Interviewer: The starting design is a nanobody against a TonB C-terminal domain-containing protein from Sphingomonadales.

Target: MSRLAALLLMTGGFTAPAPPPQQTATIDWSSLPDLPYRAPPRLSRDMHDFAFREARSRSCPIADPNSGQWRMQVDIAVLVDGSGVVRVAVPRAIDCPTVEQYAAGLATAFAQNNLLPRESRTPQWYRTSLSFAWPQ

Starting design: QVQLAESGGGLVQPGGSLRLSCSASGGISSFIFMGWYRQAPGKQRELVASIFIVLGDKTNYADSVKGRFTISRDNVEKRVYLEMNNLKPEDTAVYYCNALDISGEYWGQGTQVTVSS

Computed backbone of the complex, before any changes:
Amino acid sequence: MSRLAALLLMTGGFTAPAPPPQQTATIDWSSLPDLPYRAPPRLSRDMHDFAFREARSRSCPIADPNSGQWRMQVDIAVLVDGSGVVRVAVPRAIDCPTVEQYAAGLATAFAQNNLLPRESRTPQWYRTSLSFAWPQ
Amino acid sequence: QVQLAESGGGLVQPGGSLRLSCSASGGISSFIFMGWYRQAPGKQRELVASIFIVLGDKTNYADSVKGRFTISRDNVEKRVYLEMNNLKPEDTAVYYCNALDISGEYWGQGTQVTVSS
């Protein structure tokens, strides 16, 4: 009685939060749970090469020039609906828009049919990260 | 294996227009990224325009072509287009179609664009 009544009250009083595409600057990155991949993605050599090529052509900031290796990590917030589909992917700004967008696209593609079952049927925000490095 | 094919290059006068087309043998809906690069003689290849298909067709342009070039796609025709307006002699180059999916990166053979009076 209490659990069913509580669920009805919670579902009747609240709708799932709308994804806030215009609120990308307000994401609390530290609070997001990790995206639960079924199979952890691996970046291919071609993916690293593309990210480096675009970062170099756009003169994006270099995270670690002392090692002789270019590196760039992109955090991506992803909104996953109750059926496991990524509806929104928002890269964290790192002053390299092309690599940011590429990482968001990769995260969306890696998540496709590749998420562990989740308990909630409401849309939920997760975090994932992709780290590019060159040379490989 | 994915194969990309470009068409629509040619000779045009300054101020003219061309429309490049790129087809993909397996369609374009699975690509993360498609883009147009160009390479003039003696210069490095550069990204001109791109579309991130997985992100709802987010587009990007090089500063040198912003406002003159438009990238678009058509899933039914399995094509990506580059509409080039107000062409200038510095747009003269071989233009290459590029695409990426989870499996790899693909390039077309290139199409020549020459802007000359």

How does it sit?

Designer: Mainly across two target helices. Numbering each chain sequentially, nanobody F33 and L100 meet target F50 on one, while nanobody I32, F52, V54 and L55 cover the other, from Q101 to A109. Nanobody Y37, N60 and E105 add polar contacts. All structures and binding effects here are computed estimates, not measurements.

Interviewer: What happens with I to D at position 32 and L to W at position 100?

Designer: I32 rests on target Y102, G105, L106 and A109, and L100 on target F50 and Y102. The mutant is predicted to bind far more weakly, with no reliable pose. Buried charge or excess bulk could be responsible.

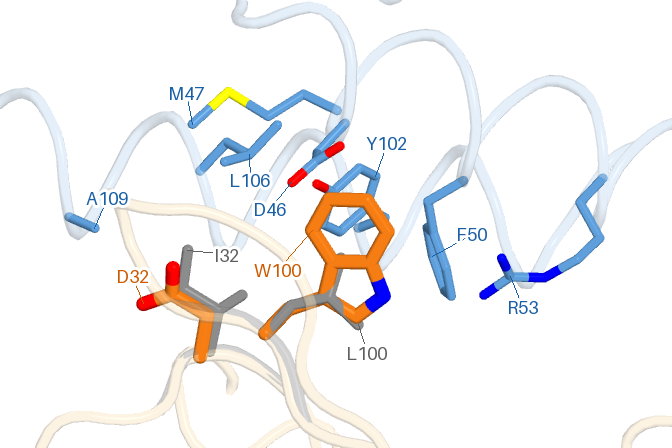
I to D at position 32 and L to W at position 100, overlaid on the earlier pose near target F50 and Y102, with old side chains gray, new ones orange and target residues blue. Only one of the repeated predictions is pictured each time, with dashes for its possible hydrogen bonds; the text goes by what most predictions agree on, which may be fewer bonds.

Interviewer: And F to H at position 52?

Designer: F52, in CDR2, lies against target Q101 and Y102. Predicted affinity is much lower, and the placement becomes uncertain. Histidine keeps a ring, but probably one too small and polar for this spot.

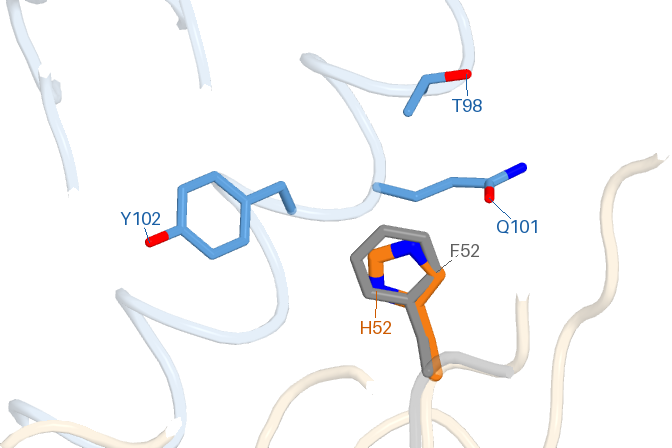
F to H at position 52, with target T98, Q101 and Y102.

Interviewer: Suppose F to H at position 52 comes with I to F at position 102?

Designer: Alongside F52's contacts, this involves nanobody I102, which touches target M47, A109 and F110. The pair is predicted to impair binding severely, leaving no dependable pose. Histidine does that alone, so the new phenylalanine can't be judged.

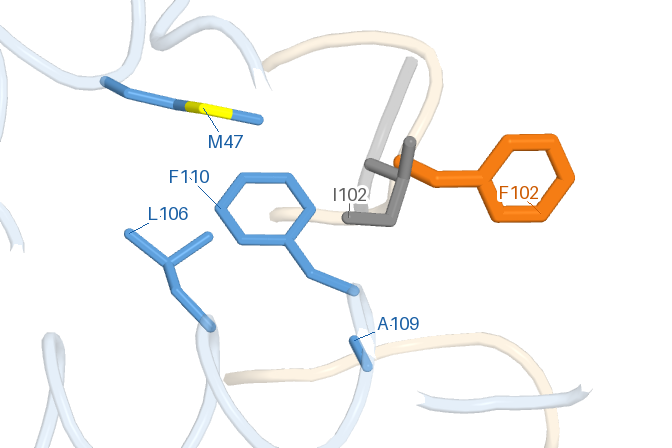
I to F at position 102, overlaid on the earlier pose near target M47 and F110.

Interviewer: What about F to Y at position 33 with E to L at position 105?

Designer: F33 contacts target F50. E105 forms a salt bridge with target R53 and meets target D46, partly through a backbone hydrogen bond. Predicted affinity is far lower, without a clear pose. Leucine can't keep the salt bridge, a plausible but unisolated cause.

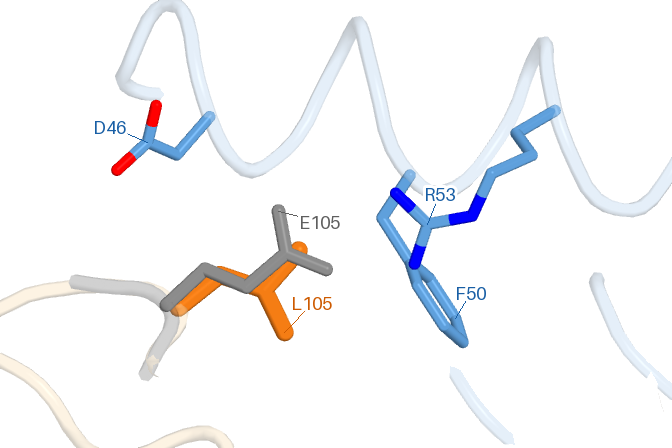
E to L at position 105, overlaid on the earlier pose near target D46, F50 and R53.

Interviewer: How do F to D at position 52 and N to E at position 98 fare?

Designer: F52 covers target Q101 and Y102, while N98 only grazes target F50 and R53. This mutant is predicted to bind much more weakly and has no settled position. Replacing a packed ring with a charge may be enough to explain that.

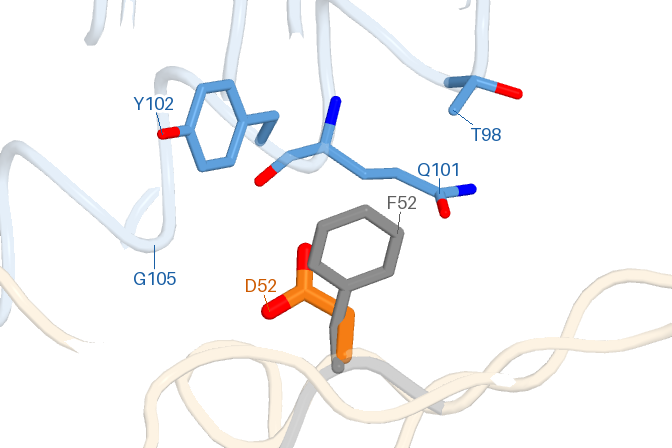
F to D at position 52, overlaid on the earlier pose near target Q101 and Y102.

Interviewer: And F to S at position 52 with L to Y at position 55?

Designer: Next to F52's patch, L55 sits on target Q101, A104 and G105. Together they are predicted to impair binding greatly, and no trustworthy pose emerges. Serine may leave a gap, or tyrosine may crowd the helix.

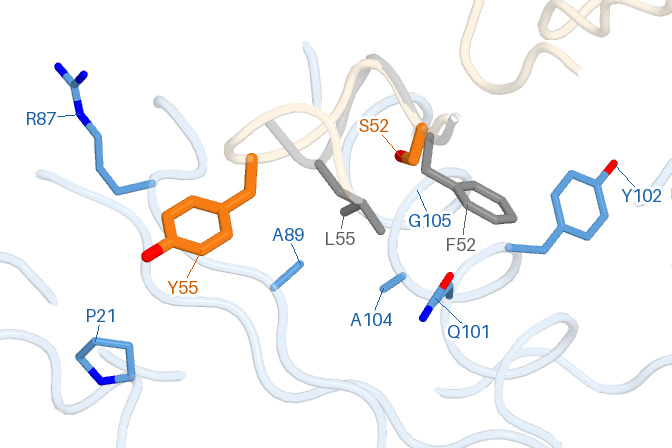
F to S at position 52 and L to Y at position 55, overlaid on the earlier pose near target Q101, Y102 and A104.

Interviewer: What does D to I at position 101 do?

Designer: Nanobody D101 just brushes target M47, yet predicted affinity is far lower after the swap, and the pose is unreliable. Contacts don't explain it; perhaps the aspartate helps shape CDR3.

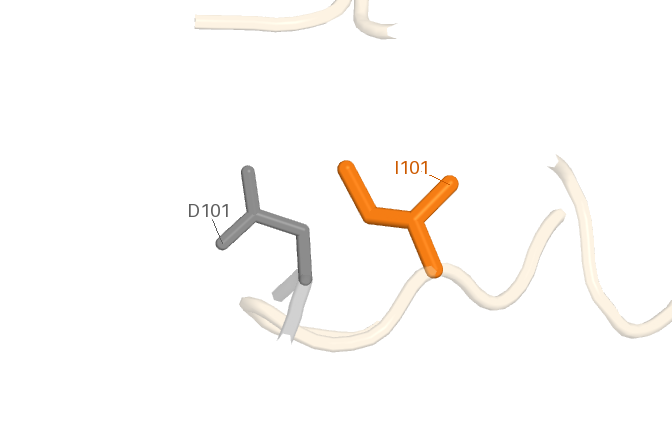
D to I at position 101, with no target residue close enough to draw.

Interviewer: And N to Y at position 98?

Designer: N98 makes only glancing contact with target F50 and R53. The mutant is predicted to bind far more weakly, with no convincing placement. There may be too little room for a ring.

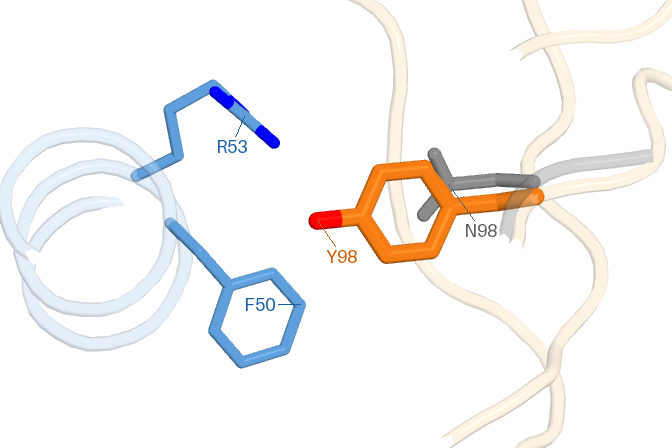
N to Y at position 98, with target F50 and R53.

Interviewer: What about I to V at position 32 with L to W at position 100?

Designer: Both original residues touch target Y102, with I32 also reaching G105, L106 and A109, and L100 reaching F50. Predicted affinity is much lower, and the pose is in doubt. Valine is a mild change, so suspicion falls on tryptophan, though it never appears alone.

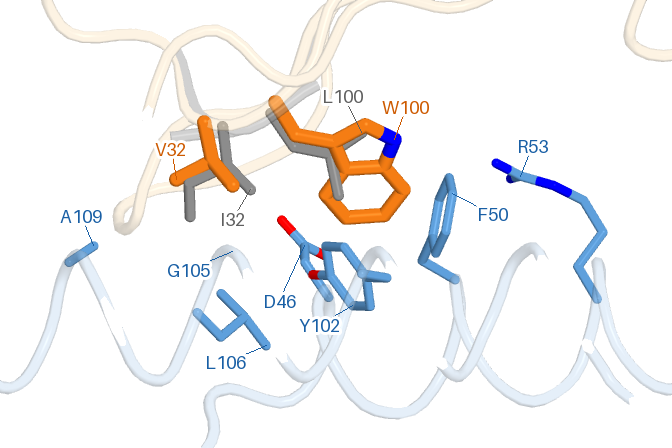
I to V at position 32 and L to W at position 100, with target F50, Y102 and L106.

Interviewer: Take F to Y at position 33 with L to I at position 55.

Designer: F33 lies on target F50, and L55 on target Q101, A104 and G105. The combination is predicted to improve binding and becomes the working design. Y33 keeps F50, while I55 meets target V86, R87 and V88. Nanobody F52 gains target T98, and nanobody Y37 loses its hydrogen bond to target E54. The new packing may help, but this comparison can't divide the credit.

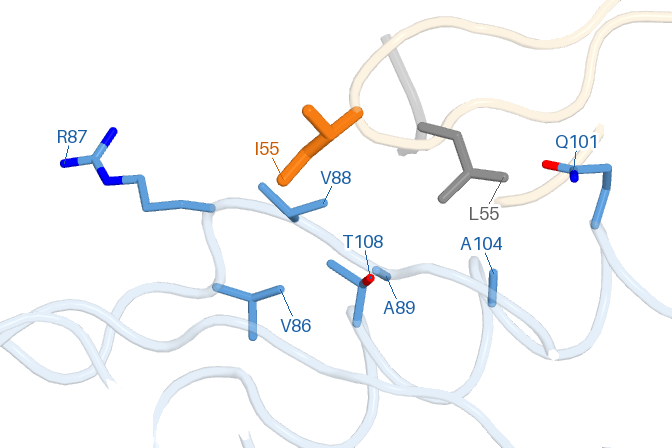
L to I at position 55, with target V86, R87, V88 and A104.

Interviewer: From there, what about I to L at position 32 and E to G at position 105?

Designer: I32 now touches target Y102, G105 and L106, and E105 pairs with target R53. The mutant is predicted to bind much more weakly, lacking a credible pose. Both mutants that remove E105 fare this way, which suggests the salt bridge matters, though each carries another mutation.

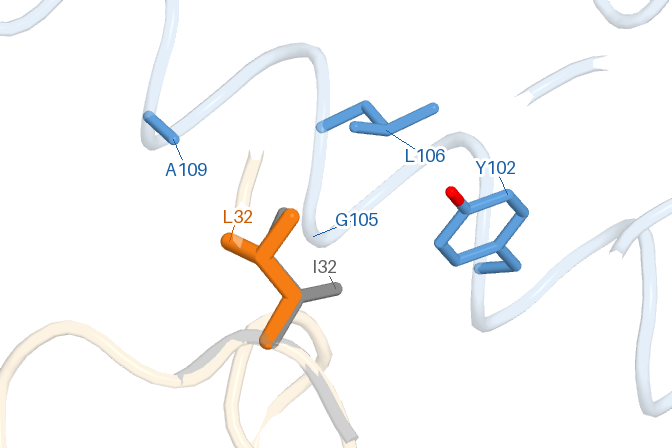
I to L at position 32, overlaid on the earlier pose near target Y102, G105 and L106.

Interviewer: And F to T at position 52 with I to R at position 55?

Designer: F52 here spans target F50, T98, Q101 and Y102, and I55 touches target V86, R87 and V88. Predicted affinity is far lower, with the placement unresolved. Losing the ring could suffice, and arginine might also be repelled by target R87.

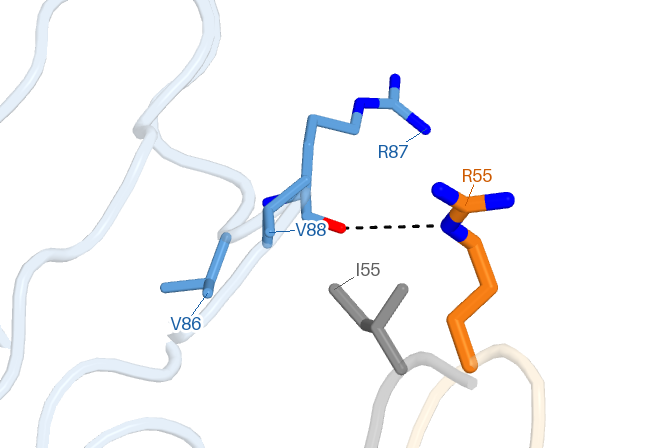
I to R at position 55, with target V86, R87 and V88.

Interviewer: How does F to H at position 52 behave in this working design?

Designer: With F52 bridging target F50, T98, Q101 and Y102, the mutation is again predicted to impair binding severely. No firm pose remains, so the need for a large nonpolar ring seems to hold in both backgrounds.

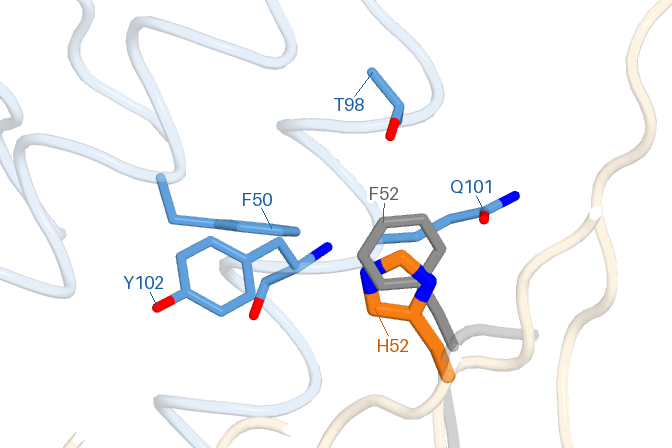
F to H at position 52, with target F50, T98, Q101 and Y102.

Interviewer: What about V to L at position 54?

Designer: Nanobody V54 touches only target G105 at this stage. The mutant is predicted to bind more tightly and becomes the working design. L54 reaches target T108 and A109, although nanobody I102 loses A109. The longer side chain probably covers these small helix residues better.

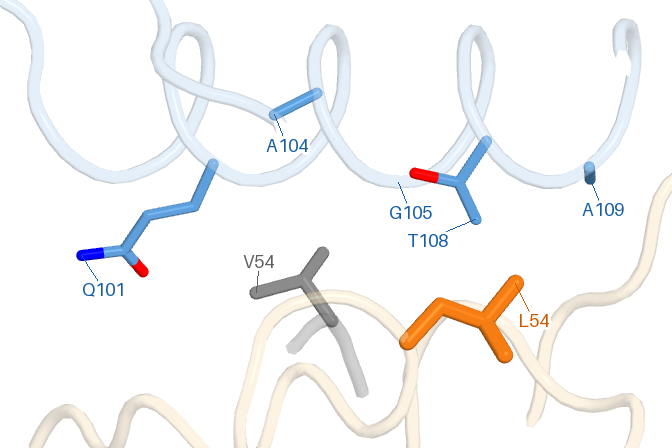
V to L at position 54, with target G105, T108 and A109.

Interviewer: And Y to F at position 33?

Designer: Y33 leans on target F50. With phenylalanine, predicted affinity is lower, so the working design stays. F33 touches the same residue; the hydroxyl apparently helps here, but the contacts don't show how.

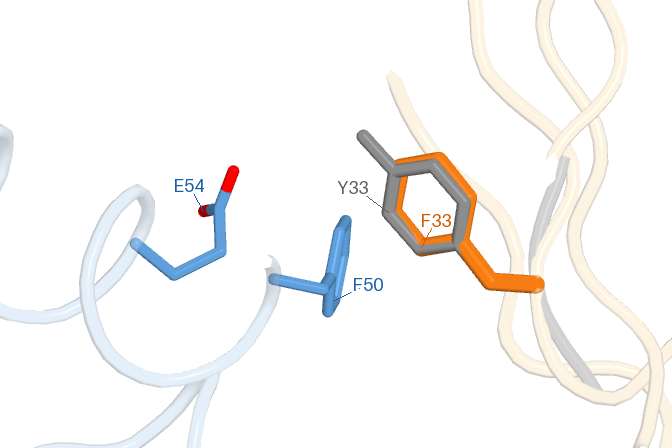
Y to F at position 33, with target F50 and E54.

Interviewer: What if Y to F at position 33 comes with I to P at position 53?

Designer: Y33 has its contact with target F50, and I53 has no lasting contact. Predicted affinity is higher, and this becomes the working design. F33 keeps F50, while P53 also stays off the target. Nanobody L54 gains target G105, and nanobody N60 loses target T98. Since phenylalanine alone is unfavorable, proline appears to make the difference, perhaps by holding CDR2 in a suitable shape.

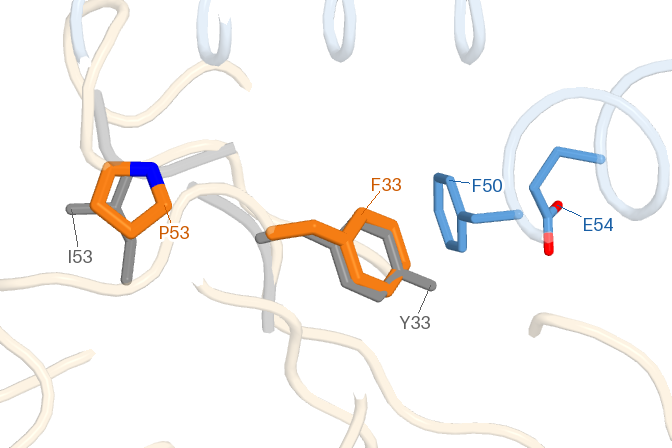
Y to F at position 33 and I to P at position 53, with target F50 and E54.

Interviewer: How about I to Y at position 102?

Designer: Nanobody I102 sits against target M47 and F110. The mutant is predicted to bind more weakly and is set aside. Tyrosine meets the same two residues, so its bulk and hydroxyl may just fit that greasy patch less well.

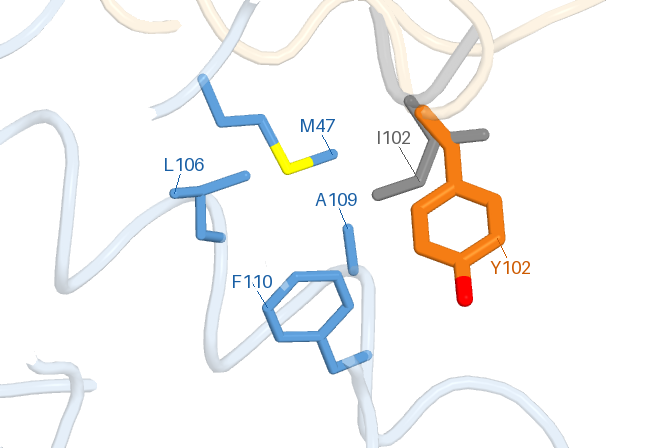
I to Y at position 102, with target M47 and F110.

Interviewer: And I to P at position 32 with I to S at position 102?

Designer: I32 covers target Y102, G105, L106 and A109, and I102 covers target M47 and F110. These mutations are predicted to impair binding heavily, with no believable pose. Both likely give up hydrophobic packing, and proline may also distort CDR1.

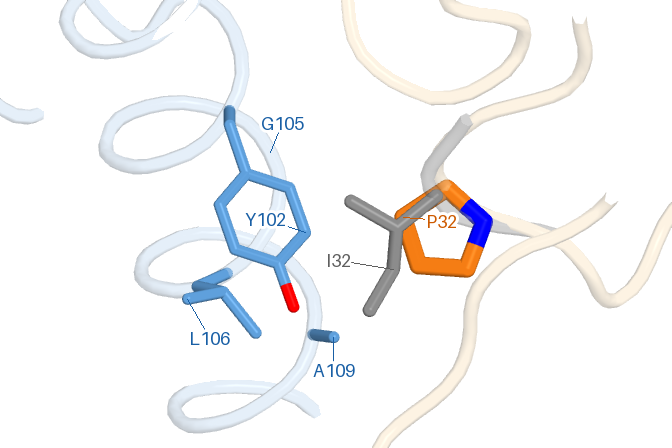
I to P at position 32, overlaid on the earlier pose near target Y102, G105, L106 and A109.

Interviewer: Which design comes out best overall?

Designer: The working design with I to P at position 53, V to L at position 54 and L to I at position 55. It is predicted to bind far more tightly than the start, with a well-defined interface.

Final design: QVQLAESGGGLVQPGGSLRLSCSASGGISSFIFMGWYRQAPGKQRELVASIFPLIGDKTNYADSVKGRFTISRDNVEKRVYLEMNNLKPEDTAVYYCNALDISGEYWGQGTQVTVSS

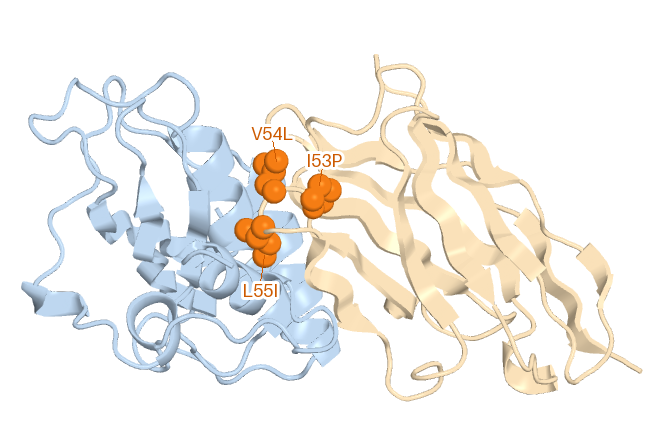
The whole final complex, with the target pale blue, the binder pale orange and side chains that differ from the start as orange spheres.

Interviewer: So what does this target want from a binder?

Designer: The predictions favor nonpolar cover across its two helices. Nanobody F52 lies on target T98, Q101 and Y102, I32 on target Y102, G105, L106 and A109, and L100 and an aromatic at 33 on target F50. Nanobody position 102 prefers isoleucine to tyrosine against target M47 and F110.

In CDR2, they favor proline at 53 and leucine at 54, over target G105, T108 and A109. I55 ends up on target Q101 and A104, though its own contribution is never isolated. Among polar contacts, the final model has nanobody E105 paired with target R53, Y37 hydrogen-bonded to target R53 and E54, and N60 to target Q101.

They argue against small or polar residues at nanobody position 52, tyrosine at 98 and isoleucine at 101, even though the original residues at those last two hardly touch the target. Tryptophan at 100 and replacements for I32 or E105 also look risky, on the weaker evidence of paired mutations.